Biochemist: The target is a DUF4351 domain-containing protein from Cyanophyceae.

Target sequence: MAKTLISRDLLQHWLNENVRHAHERGVETGKRQGFKDGQQAGAAFVLQILLEQRLGVLDADLHRWIAELSLSQLCALAVHLPQVTTPADLYAWLKQA

Starting minibinder: NSSKTASDYSAEEYKRVGRPFVKYILSDPDATEAEVAAFIRSTQPEPAEEFIEFLLRVFRTIAEERRAAA

Backbone model:
């Protein structure tokens, strides 16, 4: 009962609200010429959100570095998330990737 | 030719899916993998298999992290 409270209408509301926010951010930070494909761009965006929730606002260099990782590298970073507790941890991982 | 898919359409489409996915898994700690997979598939352009696999990997990582913390 409570577990399935996310109805179609609630889900649609959340999608609409977040699409507007994501669109504005994506346009501002998007680098159309540098992206490999949309799947890679979406994966980078997901990880940027999750990293910001863990670490706070990422500096522009970290944000850009993540946006340029391959989809394969982004998957590896996703698996590594529990080990990333400071920005230094993220820098260390990026330097090795 | 499908340059729209590769340049503008694909990037915006997957970003539009990514934020609601993150919001869903963070706000519903009881969501099951089956429910999350259904959500992802209902919002994905076809075929997006690598992206679906990526999102499910993210979900499993966060779910395992939550179980370890609980």
């Amino acid at each position: 009962m409570a577990k399935t409270l996310i109805s179609r209408d609630l889900l649609q509301h959340w999608l609409n609200e977040n699409v507007r926010h994501a669109h504005e951010r994506g346009v501002e930070t998007g680098k159309r010429q540098g992206f490999k494909d949309g799947q890679q761009a979406g994966a980078a965006f997901v990880l940027q959100i999750l990293l910001e929730q863990r670490l706070g606002v990422l500096d522009a260099d970290l944000h850009r570095w993540i946006a340029e990782l391959s989809l394969s590298q982004l998957c590896a970073l996703a698996v590594h998330l529990p080990q990333v507790t400071t920005p230094a941890d993220l820098y260390a991982w990026l330097k090795q990737a | 030719n499908s340059s729209k898919t590769a340049s503008d359409y694909s990037a915006e489409e997957y970003k539009r899916v990514g934020r609601p996915f993150v919001k869903y898994i963070l706000s519903d700690p009881d969501a099951t993998e089956a429910e999350v997979a259904a959500f992802i598939r209902s919002t994905q352009p076809e075929p997006a298999e690598e992206f679906i696999e990526f999102l499910l990997r993210v979900f499993r990582t966060i779910a395992e992290e939550r179980r370890a913390a609980a």

Structural biologist: Every structure and change in binding here is computed, and none is measured.

Biochemist: Does the binder variant Ala11Phe + Glu65Ser gain or lose affinity?

Structural biologist: It is predicted to lose a great deal, and no reliable pose emerges. Ala11, on the binder's first helix, only grazes target Gly38 and Ala41, so a ring may not fit there. Glu65, on the third helix, forms a salt bridge with target Arg54 and rests against Pro82, and serine cannot supply that charge. Either substitution could be responsible.

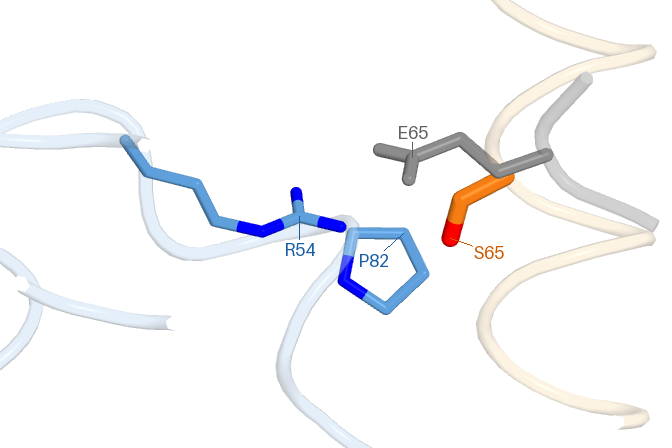
Glu65Ser overlaid on the earlier pose near target Arg54 and Pro82, with the old side chain gray, the new one orange and target residues blue. Only one of the repeated predictions is pictured each time, with dashes for its possible hydrogen bonds; the description keeps to bonds found in a majority of the models.

Biochemist: What does Phe54Asp do to the strength of the complex?

Structural biologist: It weakens the modelled complex severely, leaving no credible pose. Phe54, on the third helix, nestles among target Ala43, Val46, Leu47, Leu74 and Cys75. Burying a carboxylate in such nonpolar surroundings is probably very costly.

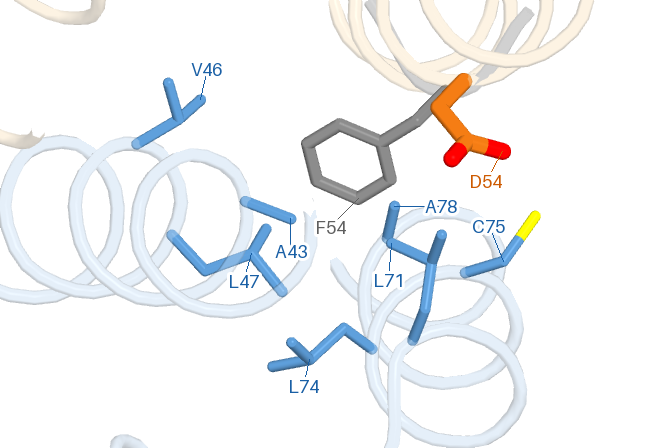
Phe54Asp overlaid on the earlier pose among target Ala43, Val46, Leu47, Leu74 and Cys75.

Biochemist: Characterise the effect of Ser10Thr on binding.

Structural biologist: Neutral: predicted binding is essentially unaltered. This loop serine just brushes target Gly38, whereas threonine packs against Gly34, Phe35 and Gly38. The added contact brings no evident benefit, so the starting design remains the baseline.

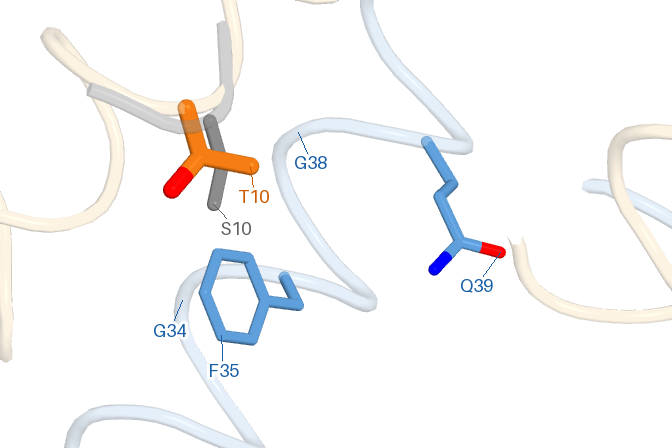
Ser10Thr near target Gly34, Phe35 and Gly38, with the old binder overlaid on the new pose.

Biochemist: How does Gln44Met change affinity?

Structural biologist: It probably raises it, and this variant becomes the baseline. Neither side chain at this loop position touches the target consistently. Elsewhere, binder Lys15 picks up target Ala41 and binder Ala48 picks up target Gln39, while binder Phe51 leaves target Ala43. The effect may be indirect, and the contacts do not establish its cause.

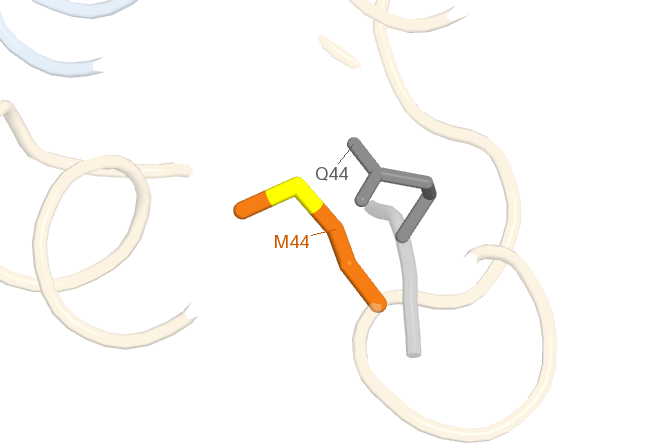
Gln44Met, with no target residue close enough to be drawn.

Biochemist: Tell me whether Phe54Leu gains or loses affinity.

Structural biologist: It loses affinity in the prediction. Leucine keeps target Ala43, Leu74 and Cys75 but gives up Val46 and Leu47. Although binder Thr61 gains a hydrogen bond to the backbone of target Ala78, I suspect leucine fills the hydrophobic patch less well than a broad ring.

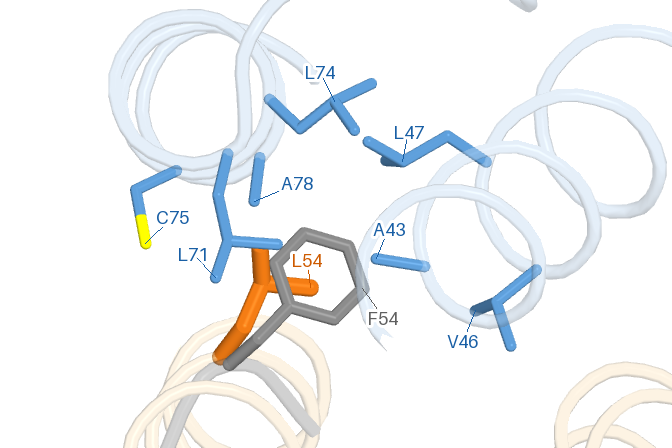
Phe54Leu among target Ala43, Val46, Leu47, Leu74 and Cys75.

Biochemist: What does Ser7Leu + Phe54Val do to the complex?

Structural biologist: The pair is predicted to weaken it. Loop residue Ser7 lies against target Phe35, while leucine finds no lasting partner. Valine at 54 reaches target Leu71, Leu74 and Cys75 but misses Ala43, Val46 and Leu47. That fits a need for bulk at 54, though the two effects cannot be separated.

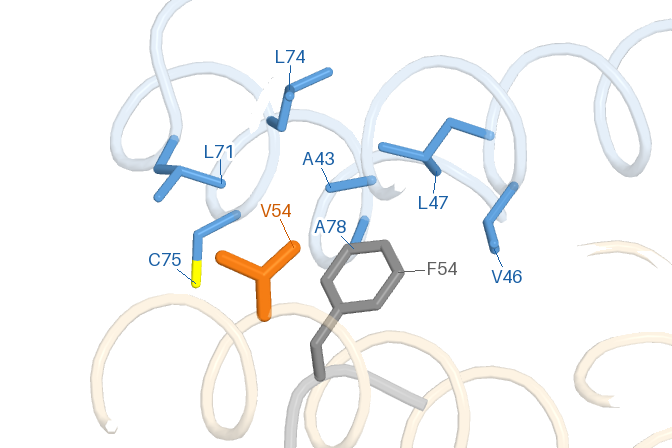
Phe54Val near target Ala43, Val46, Leu71, Leu74 and Cys75.

Biochemist: How would you characterise Phe21Leu?

Structural biologist: Very unfavourable for computed binding. Phe21, on the first helix, sits against target Val46. With leucine the binder shifts, and the new side chain meets target Leu11 and Trp14 instead. Binder Tyr14 loses target Gln39, and binder Arg19 loses target Phe45. The ring seems to help hold this helix in position.

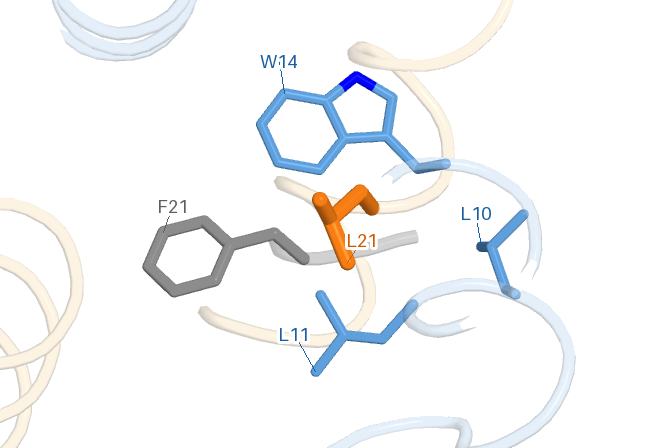
Phe21Leu near target Leu10, Leu11 and Trp14, with the old binder overlaid on the new pose.

Biochemist: How does Phe54Tyr change affinity?

Structural biologist: It probably leaves it unchanged, and the baseline keeps phenylalanine. Tyrosine packs against target Ala43, Leu74 and Cys75 and hydrogen-bonds to the Ala43 backbone. Like leucine, it loses Val46 and Leu47, so the retained ring or the new bond may compensate.

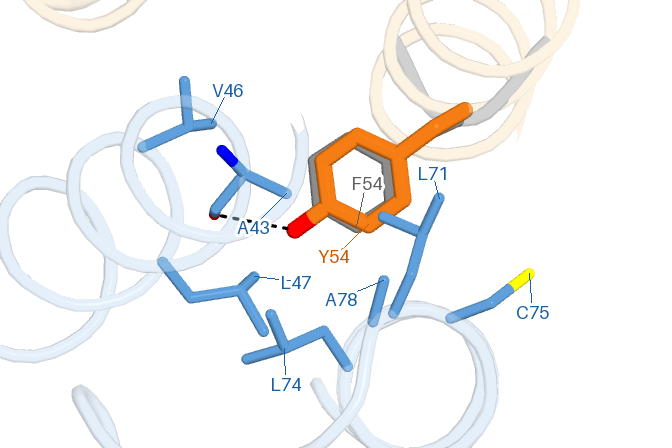
Phe54Tyr among target Ala43, Val46, Leu47, Leu74 and Cys75.

Biochemist: Does Gly18Tyr + Phe54Tyr gain or lose affinity?

Structural biologist: Predicted affinity falls sharply. Gly18, on the first helix, skims target Phe45, Val46 and Ile49. Tyrosine there presses against target Gln39, Gly42 and Val46, and the pose moves, while Tyr54 keeps its hydrogen bond. Since Phe54Tyr alone is tolerated, crowding at 18 is the likely cause.

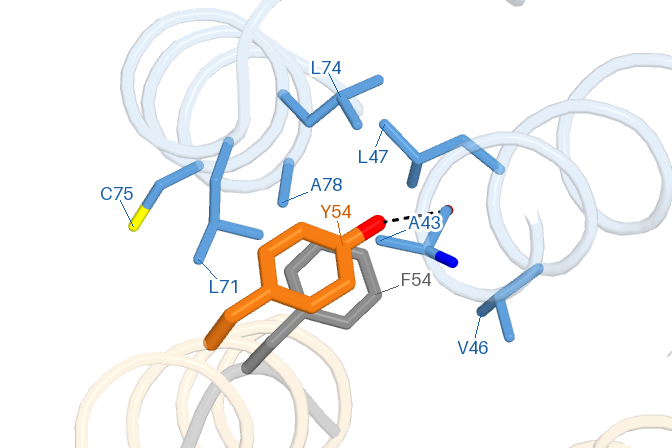
Phe54Tyr, in the variant with Gly18Tyr, near target Ala43, Leu71, Leu74 and Cys75.

Biochemist: What does Gly18Glu + Phe51Met do to the strength of the complex?

Structural biologist: It is expected to weaken it greatly, and the binder has no dependable placement. Glutamate brings bulk and charge to a close, nonpolar approach. Methionine replaces a third-helix ring that lies against target Gln39 and Gly42. Both could hurt, and I cannot divide the blame.

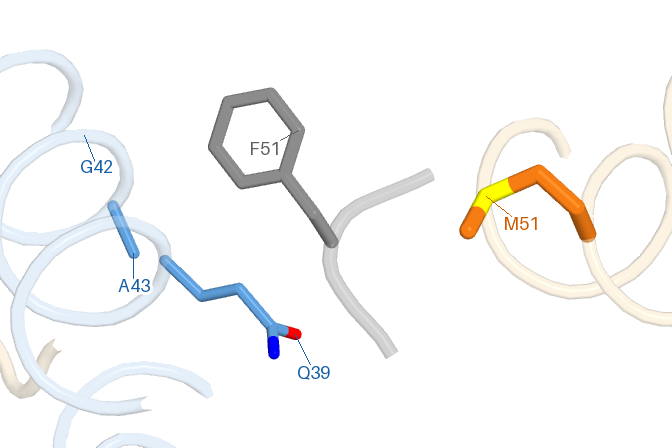
Phe51Met overlaid on the earlier pose beside target Gln39, Gly42 and Ala43.

Biochemist: Characterise the effect of Lys15His.

Structural biologist: Unfavourable: predicted binding suffers. Lys15, on the first helix, spans target Ala41 and Phe45, whereas histidine touches only Phe45. Binder Phe51 gains a backbone hydrogen bond to target Gln39, but lysine's reach or positive charge apparently matters more.

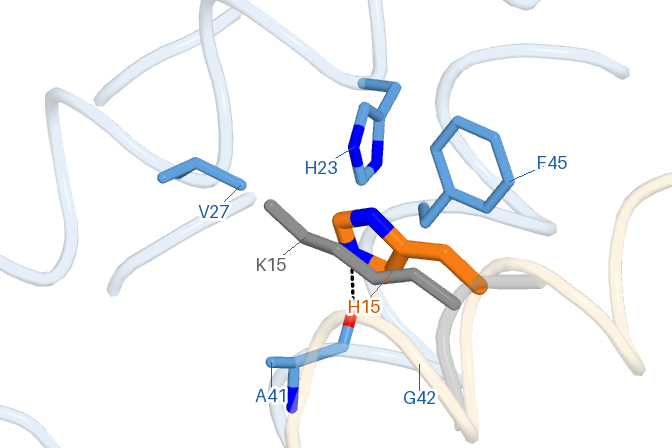
Lys15His near target Ala41, Gly42 and Phe45, with the old binder overlaid on the new pose.

Biochemist: How does Phe54Ala affect affinity?

Structural biologist: It probably lowers it drastically, and no convincing pose remains. A methyl group would leave most of the space between target Ala43, Val46, Leu47, Leu74 and Cys75 empty. Because alanine adds no charge, this suggests that losing the ring's packing is damaging in itself.

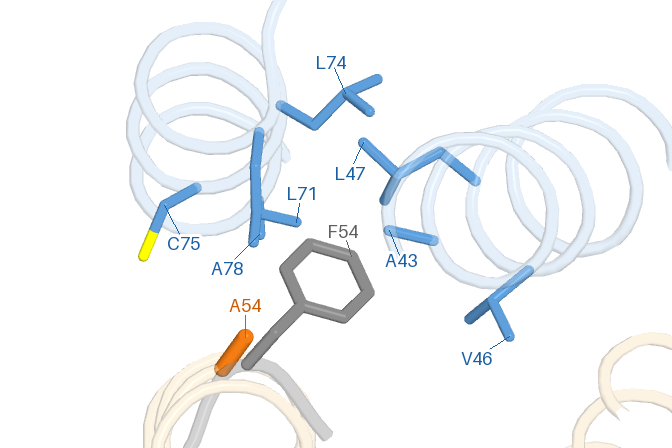
Phe54Ala overlaid on the earlier pose among target Ala43, Val46, Leu47, Leu74 and Cys75.

Biochemist: Tell me whether Lys15Glu + Phe54Tyr gains or loses affinity.

Structural biologist: It shows a large computed loss. Tyr54 still packs in its patch and bonds to the backbone of target Ala43, while Glu15 keeps target Phe45 but loses Ala41. With Phe54Tyr neutral alone, suspicion falls on Lys15Glu. Charge reversal may matter, since histidine loses the same contact at less cost, but the contacts do not explain the difference.

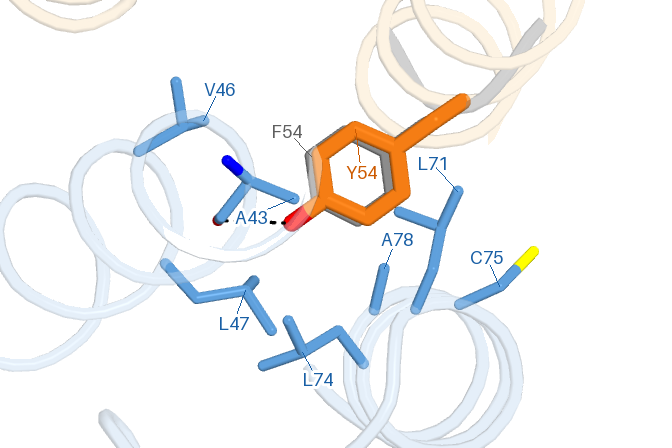
Phe54Tyr, in the variant with Lys15Glu, near target Ala43, Val46, Leu71, Leu74 and Cys75.

Biochemist: What does Phe51Asn do to the complex?

Structural biologist: It weakens the predicted complex considerably. Asparagine hydrogen-bonds to target Gln39 but no longer packs against it or Gly42. The pose shifts, and binder Glu50 loses target Leu71. A small polar group seems a poor replacement for a flat ring over the surface that glycine leaves open.

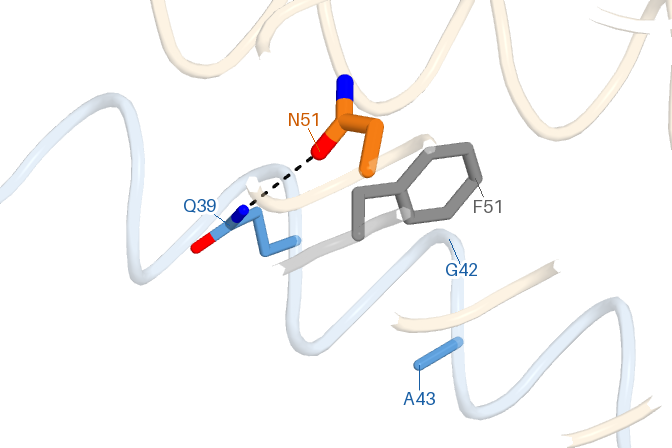
Phe51Asn beside target Gln39, Gly42 and Ala43.

Biochemist: How would you characterise Phe21His + Phe54His?

Structural biologist: Strongly unfavourable in the prediction, with the binder adopting a different pose. His21 loses target Val46 and finds no stable alternative, while His54 leaves the hydrophobic patch for target Val79. These smaller, more polar rings probably suit the surface poorly, though neither is tested alone.

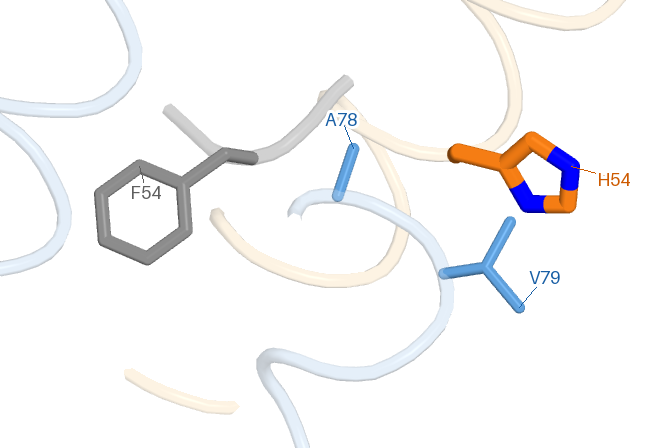
Phe54His near target Ala78 and Val79, with the old binder overlaid on the new pose.

Biochemist: How does Ala48Gly + Arg57Lys change affinity?

Structural biologist: It probably raises it, and both substitutions join Gln44Met in the baseline. Loop residue 48 now only brushes target Gln39, where alanine packed against it, and the backbones of binder Glu50 and Phe51 gain hydrogen bonds to Gln39. On the third helix, Lys57 keeps arginine's contact with target Val79 and adds Cys75. Binder Ile62 also gains target Leu50, while binder Leu26 loses Leu50 and Gln53. Glycine may make room for Gln39, or lysine may fit better, but neither can claim the credit alone.

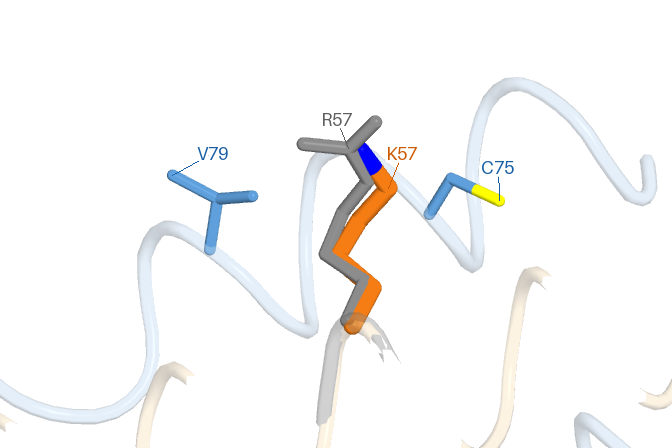
Arg57Lys beside target Cys75 and Val79.

Biochemist: Does Tyr14His + Thr61Val gain or lose affinity?

Structural biologist: Neither; predicted affinity is about the same, so the baseline stands. On the first helix, His14 keeps target Gly38 and Gln39 and adds Phe35. On the third, Val61 keeps target Pro82 but loses Val79. Both positions may be tolerant, or their effects may cancel.

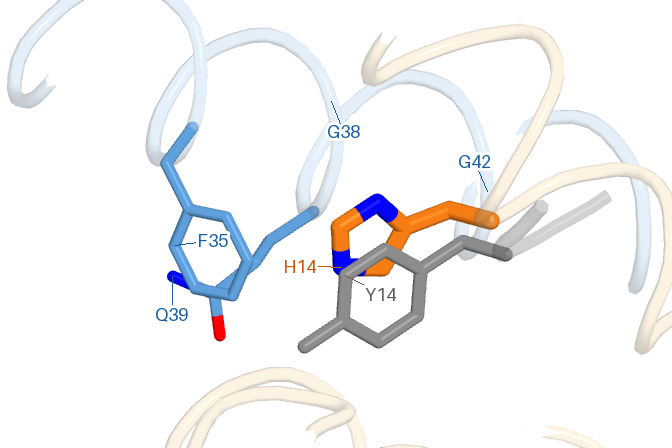
Tyr14His near target Phe35, Gly38, Gln39 and Gly42.

Biochemist: What does Gly48Leu + Glu65Thr do to the strength of the complex?

Structural biologist: It weakens the modelled complex markedly. Leu48 makes no persistent contact, and binder Glu50 loses its backbone hydrogen bond to target Gln39. Thr65 scarcely reaches target Arg54 and Pro82, and the salt bridge is gone. Either the bulkier loop or the missing charge could account for it.

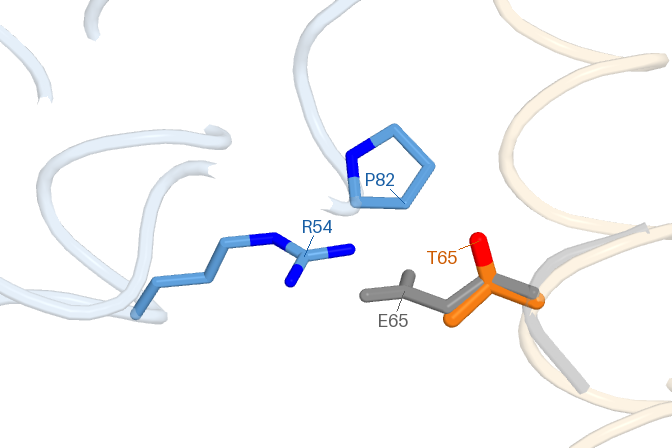
Glu65Thr near target Arg54 and Pro82, with the old binder overlaid on the new pose.

Biochemist: Which design comes out best overall?

Structural biologist: The one carrying Gln44Met + Ala48Gly + Arg57Lys. It is predicted to bind far better than the starting design, with a confidently modelled interface.

Final sequence: NSSKTASDYSAEEYKRVGRPFVKYILSDPDATEAEVAAFIRSTMPEPGEEFIEFLLKVFRTIAEERRAAA

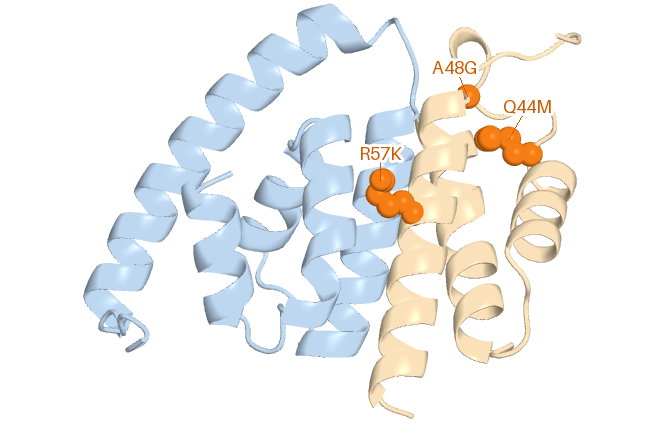
The final complex, with the target pale blue, the binder pale orange and the side chains that differ from the start as orange spheres.

Biochemist: What does this target want from a binder?

Structural biologist: The predictions favour aromatic packing against its largely nonpolar helices. Binder position 54 wants phenylalanine or tyrosine in the patch around target Ala43, Leu74 and Cys75. Phenylalanine is also preferred at 21, against target Val46, and at 51, over target Gln39 and Gly42. Lysine suits 15, across target Ala41 and Phe45, and methionine suits 44, apparently indirectly.

On evidence from paired substitutions, they also favour glycine at 18, Gly48 together with Lys57, and glutamate at 65 opposite target Arg54. They argue against shrinking the rings at 21, 51 and 54, placing an acid at 15 or 54, or crowding 18, and an extra contact or hydrogen bond seems unlikely to make up for lost aromatic packing.